# Antibody Fv variants against thiosulfate sulfurtransferase

Target, thiosulfate sulfurtransferase from an unclassified Oleiphilus (residues unprefixed): MSYKCISVPQARSLMREKACSLVDIRDPASFASVNIEGSVHISNDNVQQYLSDMDKEKPLIVVCYHGNSSQGAAEFFASQGCREVYSLDGGFVEWQQGD

Starting Fv (heavy chain H:, light chain L:, each numbered sequentially): VH: QVQLVQSGAEVKKPGASVKVSCKASGYTFTSFLINWMRQAPGQGLEWMGWIRPENGETTYADKFQGRVTFTLDTSISTAYMELSRLRSDDTAVYYCARWSTNIFEYEDAKWGQGTLVTVSS VL: DVVMTQSPLSLPVTLGQPASISCRSSQSLVNSNGMNMLHWYLQKPGQSPQLLIYLGSFWNWGVPDRFSGSGSGTDFTLKISRVEAEDVGVYYCMQSVQLPLTFGQGTKLEIK

Predicted structure:
């Protein structure tokens, strides 16, 4: 199963309609400073534990700075059995503009 | 915007040392590895090693072990590469490059403009 | 050390035609998470290298979609569907699965 790209407005709409998992792959300092509420920081150190604990049936939205690196991570999650995976176009930078 | 700005070209004699600076801006300096590469004229790229700005930990490629030292001045967000006992075959363009410690993050792969070091008698 | 072998080393291409560059590694570039730790760089004349493709197949920011990366394990390919004048330069594959980080020899793409 492959991932899809989702715009910020589409992601906000999806999150209103369904319970979604959110993961953030930015550097630790940026994530600690500001992030999307409910998001989990993911790196190579915790990704396997997260995969074992998560609900793979829930929509998963992957967030980076600008929406490029999240595509690689989203493909990875899809390859690990996550049924509905999205890469957030524009990333956290664009998400934050909509606040 | 992320930038890595390196010091200017250097001309050195065999047996001398050179110290190249790499000033970073536009990001949290301690969150990313600084790599050093070089490229001899007309040749390919060669990795020299990296420094972890968070804690100063260094890793040097075996070829350069004992001749190269990476250092930092975190107060001015600057990394340094010093290569000693220069030989004519150390003539190269030296690059610093930043990349994330998170293997999922590649948007921030950024290289400095390069520093030509010429070693001649 | 992981040896990275590119072919061809010289690639003259007619403007507007496709180009293909191969990169082969002496051992698997798959990390413990199942990802291909293979990246493609372009060094345009007089410039520092710039990242084009990461993890075998994903575009860096601003890279045109006429570039595509494929392959897995030990064999990887970079394709350009239609070569433009701005694509001239030397292409390098690089592995980050283990230290030391190693580059291919480079492929010089020229318009003929």
């Amino acid at each position: 199963m492959s991932y899809k790209c989702i715009s910020v407005p589409q992601a906000r709409s999806l999150m209103r309609e369904k319970a979604c998992s959110l993961v953030d792959i930015r550097d630790p300092a940026s994530f600690a400073s500001v992030n999307i509420e409910g998001s989990v920081h993911i790196s190579n150190d915790n990704v396997q534990q997260y995969l074992s604990d998560m609900d793979k049936e829930k929509p998963l939205i992957v967030v980076c700075y600008h929406g490029n690196s999240s595509q690689g991570a989203a493909e990875f999650f899809a390859s690990q059995g996550c049924r509905e995976v999205y890469s957030l176009d524009g990333g956290f930078v664009e998400w934050q503009q909509g606040d | 915007q992320v930038q890595l700005v390196q010091s200017g070209a250097e001309v050195k004699k065999p047996g001398a040392s050179v110290k190249v600076s790499c000033k970073a801006s536009g990001y949290t300096f301690t969150s990313f590895l600084i790599n050093w590469m070089r490229q001899a004229p007309g040749q390919g790229l060669e990795w020299m090693g990296w420094i972890r700005p968070e804690n100063g930990e260094t890793t040097y490629a075996d070829k350069f072990q004992g001749r190269v030292t990476f250092t930092l001045d975190t107060s001015i967000s600057t990394a340094y590469m010093e290569l000693s006992r220069l030989r004519s075959d150390d003539t190269a363009v030296y690059y610093c490059a930043r990349w994330s410690t998170n293997i999922f993050e590649y948007e921030d792969a950024k290289w400095g403009q390069g520093t030509l070091v010429t070693v001649s008698s | 050390d992981v040896v990275m072998t590119q072919s061809p080393l010289s690639l003259p291409v007619t403007l507007g035609q496709p180009a293909s560059i191969s990169c082969r590694s002496s051992q698997s570039l798959v990390n413990s998470n199942g990802m291909n730790m293979l990246h493609w760089y372009l060094q345009k004349p007089g410039q520092s290298p710039q990242l084009l493709i990461y993890l075998g197949s994903f575009w860096n920011w601003g890279v045109p979609d006429r570039f595509s990366g494929s392959g897995s394990g030990t064999d990887f390919t970079l394709k350009i569907s239609r070569v433009e004048a701005e694509d001239v330069g030397v292409y390098y594959c690089m592995q980050s699965v283990q230290l030391p980080l190693t580059f291919g020899q480079g492929t010089k793409l020229e318009i003929k």

All structures and effects on binding were computed rather than measured, and reflect how a predictive model judged each interface.

## CDR-L2 and the heavy-chain loops

Step 1 changed L:tryptophan 61 to proline in CDR-L2, where the indole had rested against target Asn68. Predicted affinity fell, and the starting design remained the incumbent. The variant could not be placed reliably on the target. Proline may have removed a useful contact or distorted the loop.

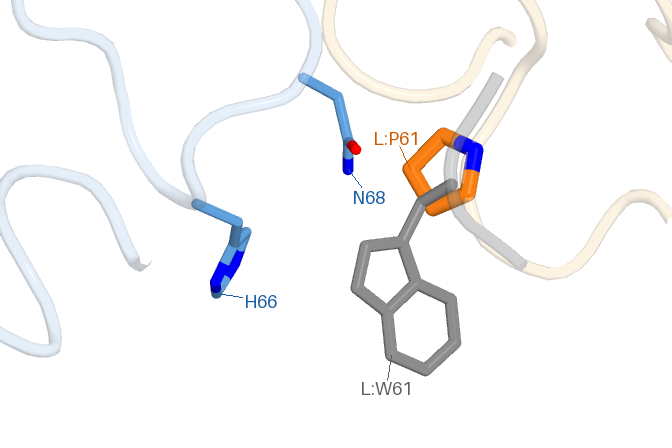
L:tryptophan 61 to proline, with the old side chain in gray, the new one in orange, and target His66 and Asn68 in blue. Dashes in these pictures mark polar contacts in a single prediction; the text goes by what most predictions agree on, which may be fewer bonds.

Step 2 changed H:threonine 101 to proline, at a CDR-H3 position that only grazed Asn44. Predicted affinity rose sharply, and the variant became the incumbent. Proline made no more contact than threonine, but H:Glu107 now reached Tyr65 and L:Tyr54 packed against Asn68. The ring probably helped indirectly, by restricting the loop to a shape that suited the target.

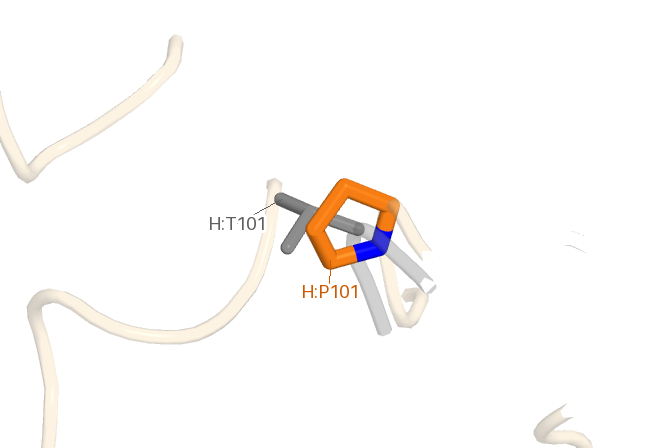
H:threonine 101 to proline, with no target residue near enough to be drawn.

In step 3, the replacement was H:asparagine 102 to aspartate. The asparagine had hydrogen-bonded to the backbone of Ile25 and Ile42 and lain against Ser43. A large fall in predicted affinity left the incumbent in place. No dependable binding pose emerged. Aspartate has nearly the same shape, but it cannot donate side-chain hydrogen bonds, and its charge would probably be unwelcome beside backbone carbonyls.

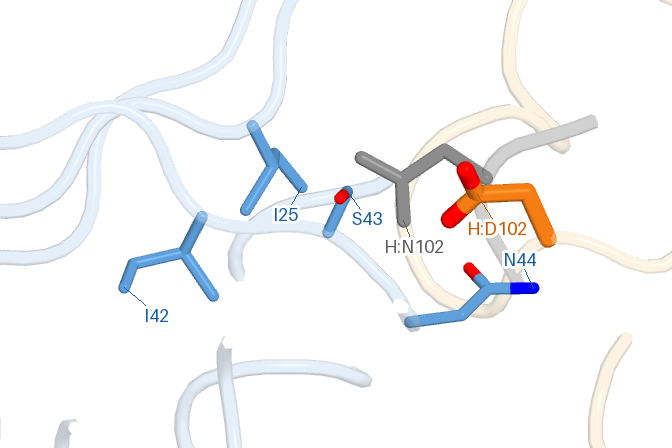
H:asparagine 102 to aspartate, overlaid on the incumbent's pose beside target Ile25, Ile42, Ser43 and Asn44.

Step 4 converted H:phenylalanine 32 to glutamate in CDR-H1, where the ring had leaned on Asp27. Predicted affinity fell steeply, and the replacement was dropped. The modelled pose was too uncertain to assign contacts, although loss of the ring and repulsion between two carboxylates were plausible causes.

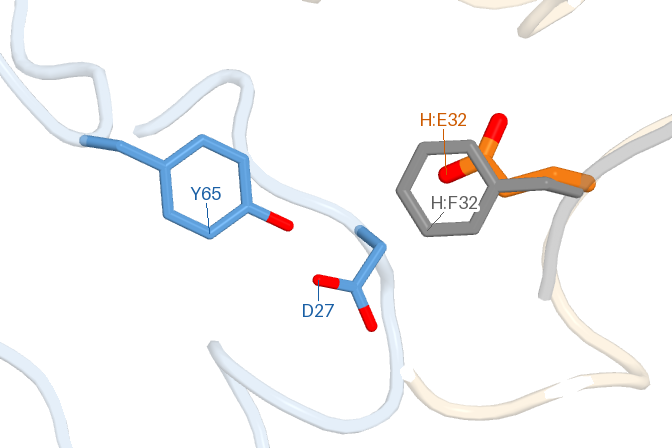
H:phenylalanine 32 to glutamate, overlaid on the incumbent's pose beside target Asp27 and Tyr65.

## CDR-L1, CDR-H1 and CDR-H3

Step 5 changed L:asparagine 33 to leucine in CDR-L1. The asparagine had hydrogen-bonded to Gln48 and touched Phe76. Predicted affinity rose greatly, and the replacement was carried forward with H:Pro101. Leucine packed against both target residues, while H:Glu105 picked up a hydrogen bond to Ser69. Nonpolar contact beside the Phe76 ring was apparently worth more than the polar bond to Gln48.

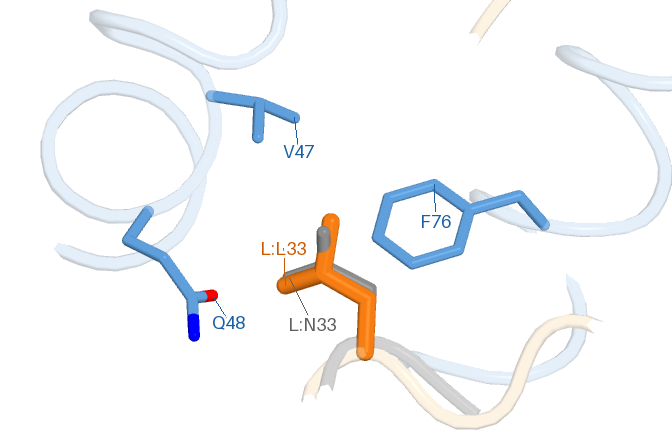
L:asparagine 33 to leucine, with target Val47, Gln48 and Phe76.

Step 6 took H:tryptophan 99 to threonine, at a CDR-H3 position without persistent target contact. Predicted affinity was essentially unchanged, so the incumbent stood. Threonine likewise made no lasting contact, which may explain the tolerance. The bond from H:Glu105 to Ser69 disappeared without evident cost.

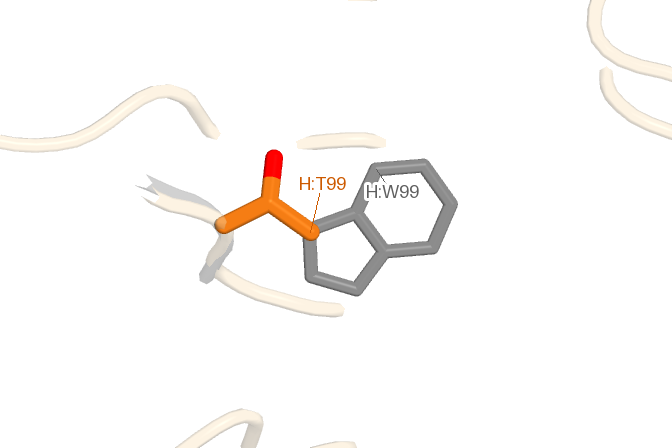
H:tryptophan 99 to threonine, with no target residue close enough to appear.

Step 7 changed H:serine 31 to threonine. The serine had sat against Asp27 and hydrogen-bonded to it. Predicted affinity held steady, and serine was retained. Threonine kept the bond but packed against Pro28 instead, and H:Asp108 gained contact with Tyr65. Either small hydroxyl side chain seemed adequate.

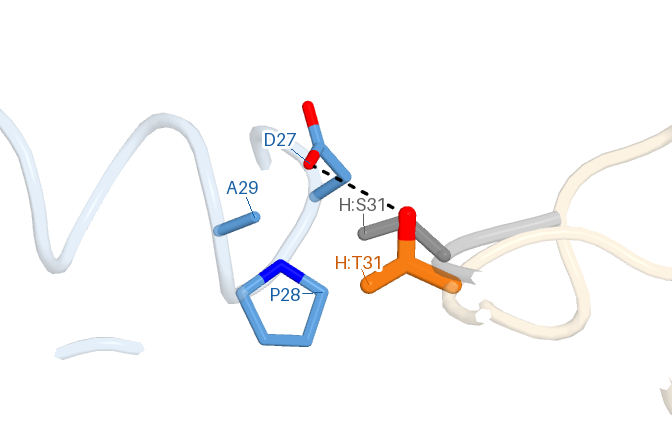
H:serine 31 to threonine, with target Asp27, Pro28 and Ala29.

In step 8, the replacement was H:phenylalanine 104 to tryptophan. The phenyl ring had occupied a largely hydrophobic site formed by Ile25, Ile42, Ser43, Val47, Ala73 and Phe76. Predicted affinity fell far below that of the incumbent, which was kept. Tryptophan lost contact with both isoleucines, suggesting that the larger ring could not seat as deeply.

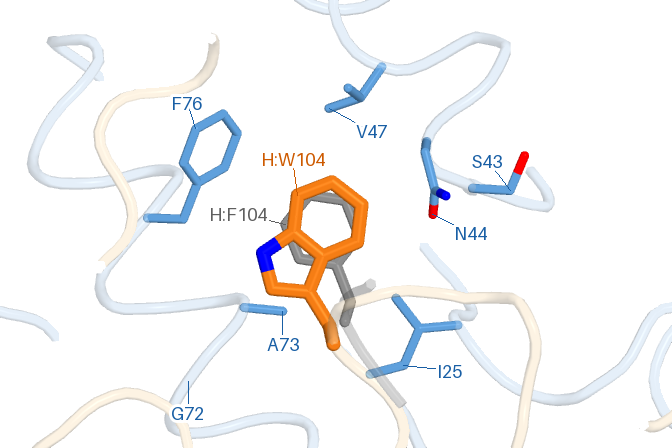
H:phenylalanine 104 to tryptophan, among target residues including Ile25, Ser43, Val47, Ala73 and Phe76.

## The light chain near target Asn68

Step 9 changed L:tryptophan 61 to histidine. In the incumbent, the indole lay against both His66 and Asn68. There was no appreciable shift in predicted affinity, and tryptophan stayed. Histidine formed a hydrogen bond to Asn68, which may have offset the lost packing in a way that proline could not.

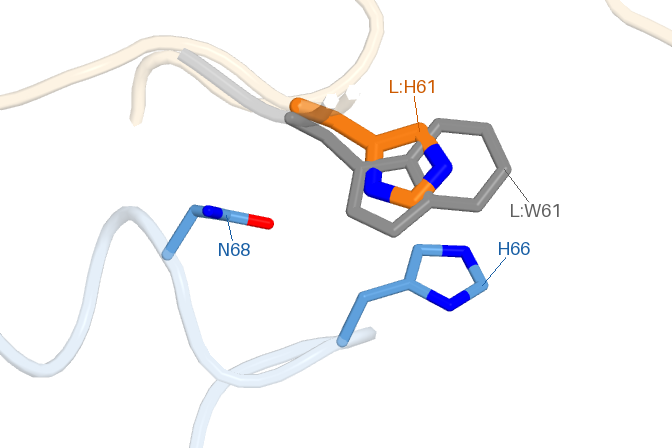
L:tryptophan 61 to histidine, with target His66 and Asn68.

Step 10 converted L:tyrosine 54 to arginine. This framework tyrosine had hydrogen-bonded to the backbone of Asn68, Ser69 and Gly72 and packed against Asn68 and Gly72. Predicted affinity fell sharply, and the variant was set aside. Arginine kept only the bond to Asn68, and H:Glu107 lost its packing against Ser69. A flexible, charged side chain was probably a poor substitute for a flat ring and hydroxyl along this helix.

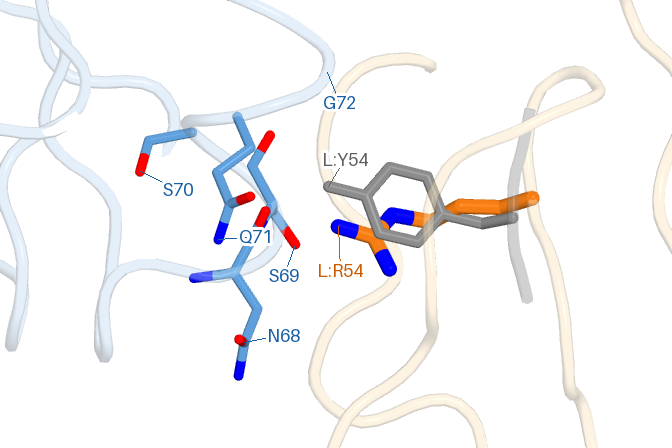
L:tyrosine 54 to arginine, with target Asn68 through Gly72.

## CDR-H3, CDR-L1 and the light-chain framework

Step 11 changed H:aspartate 108 to serine, where the carboxylate side chain had only brushed His66. Predicted affinity rose, making this variant the incumbent. Serine had marginal contact with Tyr65, and H:Glu105 now packed against Cys64. Direct contacts did not explain the gain, though removing a negative charge near H:Glu105 and H:Glu107 may have helped the loop settle.

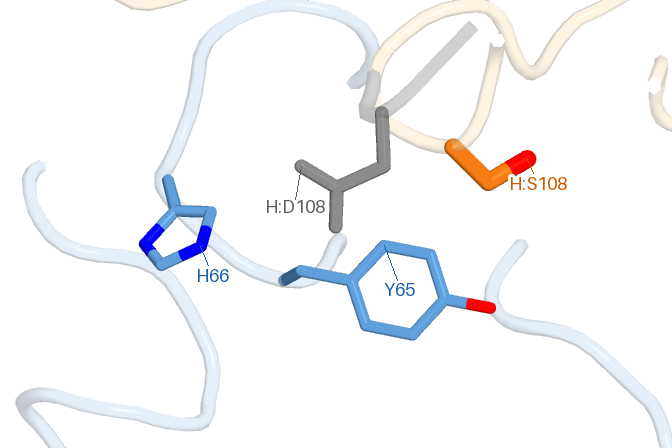
H:aspartate 108 to serine, with target Tyr65 and His66.

Step 12 changed L:leucine 33 to asparagine, the starting residue. The leucine had rested on Gln48 and Phe76. Predicted affinity fell, so leucine was kept. Asparagine recovered its hydrogen bond to Gln48 and still touched Phe76, but H:Phe104 lost contact with Ser43 and H:Glu105 with Cys64. Like step 5, this pointed to a preference for a nonpolar side chain.

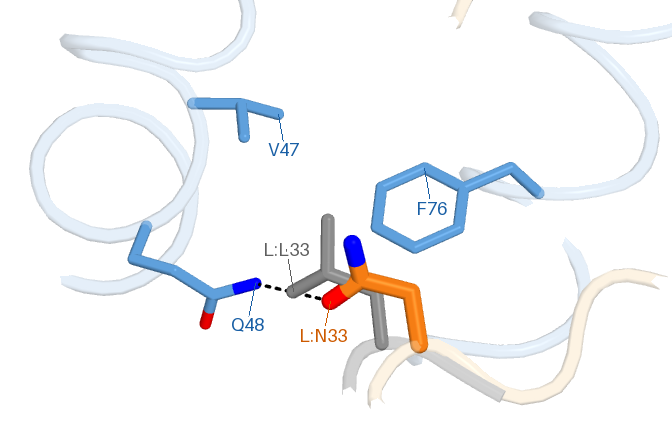
L:leucine 33 to asparagine, with target Val47, Gln48 and Phe76.

In step 13, the replacement was H:serine 108 to tryptophan. The serine had scarcely reached Tyr65. The fall in predicted affinity was large, and the incumbent stood. Tryptophan packed against His66, but H:Glu105 lost Cys64, and L:Tyr54 lost both its hydrogen bond and its packing with Ser69. The added bulk probably pushed more valuable contacts apart.

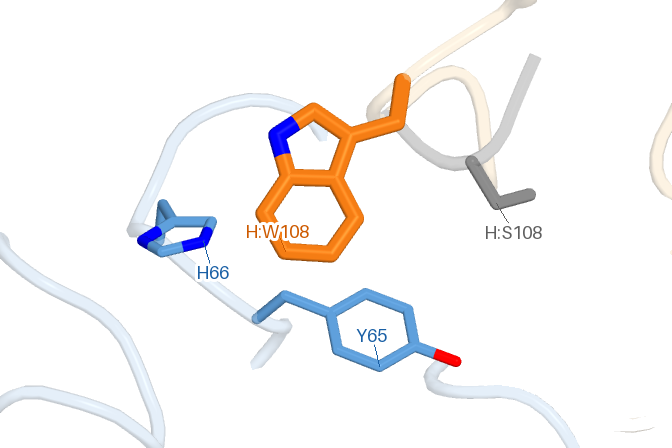
H:serine 108 to tryptophan, with target Tyr65 and His66.

Step 14 took H:glutamate 107 to serine. The glutamate had nestled against the stretch from Cys64 to Ser69, hydrogen-bonding to the backbone of Tyr65, His66, Gly67, Asn68 and Ser69. Predicted affinity fell steeply, and glutamate was retained. Serine preserved only the bond from its own backbone to Ser69, while packing was also lost between H:Glu105 and Cys64 and between L:Tyr54 and Gly72. Backbone amides where a loop enters a helix often cradle an anion, and serine presumably lacked both the reach and the charge for such a site.

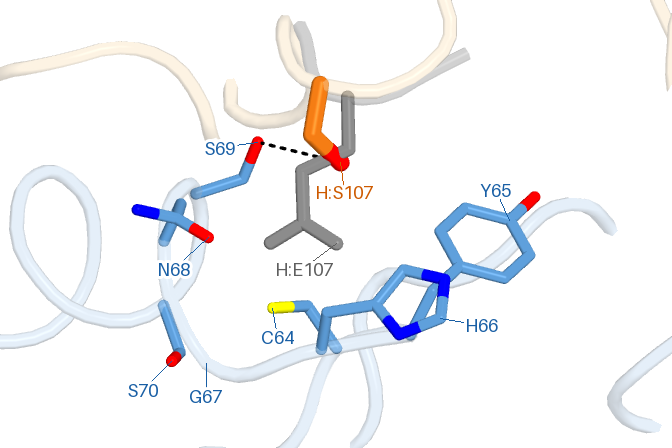
H:glutamate 107 to serine, with target Cys64 through Ser70.

Step 15 changed L:tyrosine 54 to glutamine. The incumbent's tyrosine lay against Asn68, Ser69 and Gly72 and bonded to the backbone of each. Predicted affinity fell by a wide margin, leaving the incumbent unchanged. Glutamine made only a hydrogen bond to Ser69. Elsewhere, H:Glu105 traded Cys64 for Ile25, H:Ser108 packed against Tyr65, and L:Trp61 lost Asn68. A polar group without the ring appeared insufficient.

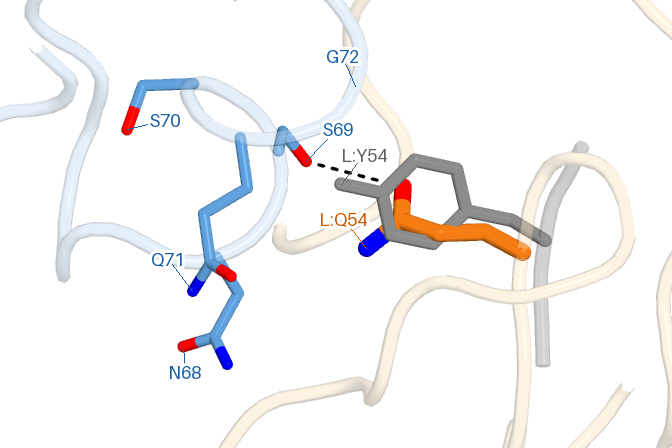
L:tyrosine 54 to glutamine, with target Asn68 through Gly72.

Step 16 converted H:asparagine 102 to threonine, at the position that bonded to the Ile25 and Ile42 backbone and touched Ser43. Predicted affinity fell greatly, and asparagine stayed. As with aspartate, the complex could not be modelled with confidence. Because threonine is neutral, charge alone could not explain both results, and the amide's reach and bonding geometry probably mattered.

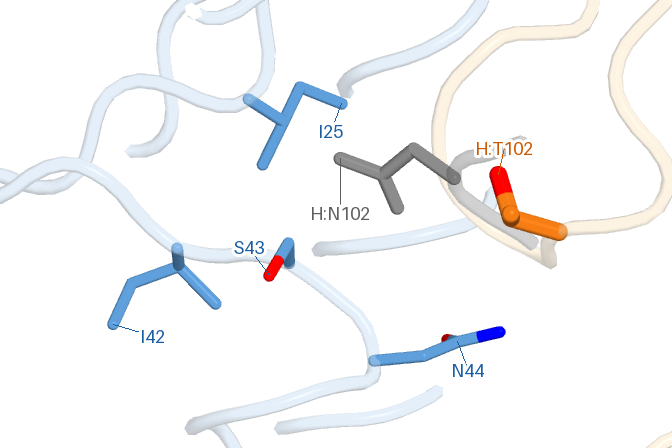
H:asparagine 102 to threonine, overlaid on the incumbent's pose beside target Ile25, Ile42, Ser43 and Asn44.

Step 17 changed L:tyrosine 54 to serine, again at the contact with Asn68, Ser69 and Gly72. Predicted affinity fell, and the replacement was not kept. Serine had no sustained target contact, but H:Tyr106 gained a hydrogen bond to the Asn68 backbone and packed against Ser69. The small side chain may have left room for this partial compensation, making the loss milder than with arginine or glutamine.

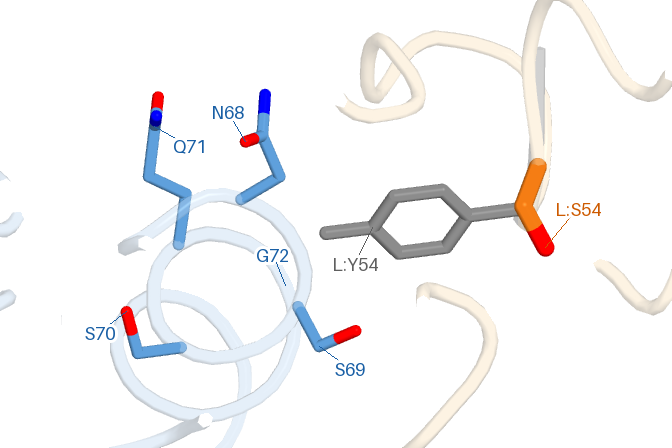
L:tyrosine 54 to serine, with target Asn68 through Gly72.

## The interface as a whole

The best design in the series was the incumbent from step 11. It combined H:threonine 101 to proline, L:asparagine 33 to leucine and H:aspartate 108 to serine, and its predicted affinity was far above that of the starting Fv.

Final sequence: VH: QVQLVQSGAEVKKPGASVKVSCKASGYTFTSFLINWMRQAPGQGLEWMGWIRPENGETTYADKFQGRVTFTLDTSISTAYMELSRLRSDDTAVYYCARWSPNIFEYESAKWGQGTLVTVSS VL: DVVMTQSPLSLPVTLGQPASISCRSSQSLVNSLGMNMLHWYLQKPGQSPQLLIYLGSFWNWGVPDRFSGSGSGTDFTLKISRVEAEDVGVYYCMQSVQLPLTFGQGTKLEIK

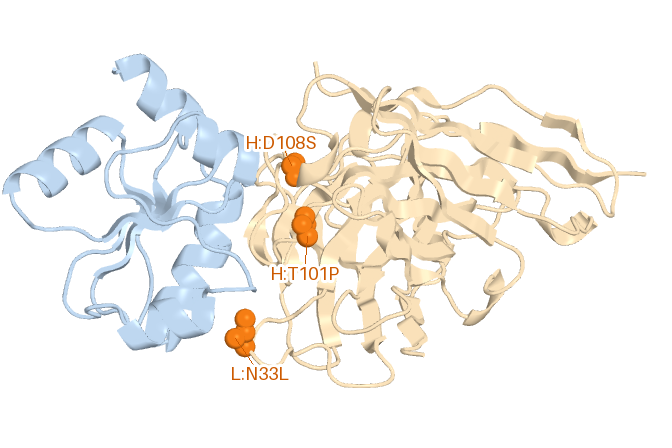
The final complex, with the target in pale blue, the binder in pale orange, and side chains that differ from the start as orange spheres.

The predictions favored a binder that satisfied the target's backbone with an amide at H:102 for Ile25 and Ile42, a long carboxylate at H:107 for Tyr65 through Ser69, and tyrosine at L:54 along the adjoining helix. They also favored closely fitted nonpolar groups: phenylalanine at H:104 between Ile25, Val47, Ala73 and Phe76, leucine at L:33 beside Phe76, and phenylalanine over glutamate at H:32. Around these contacts, proline at H:101 and a small neutral residue at H:108 were preferred, probably for their effect on CDR-H3. Threonine was tolerated at H:31 and H:99, as was histidine at L:61.

The predictions argued against extra bulk at H:104 or H:108, an acid facing target Asp27, proline at L:61, and every tested departure from H:Asn102, H:Glu107 and L:Tyr54.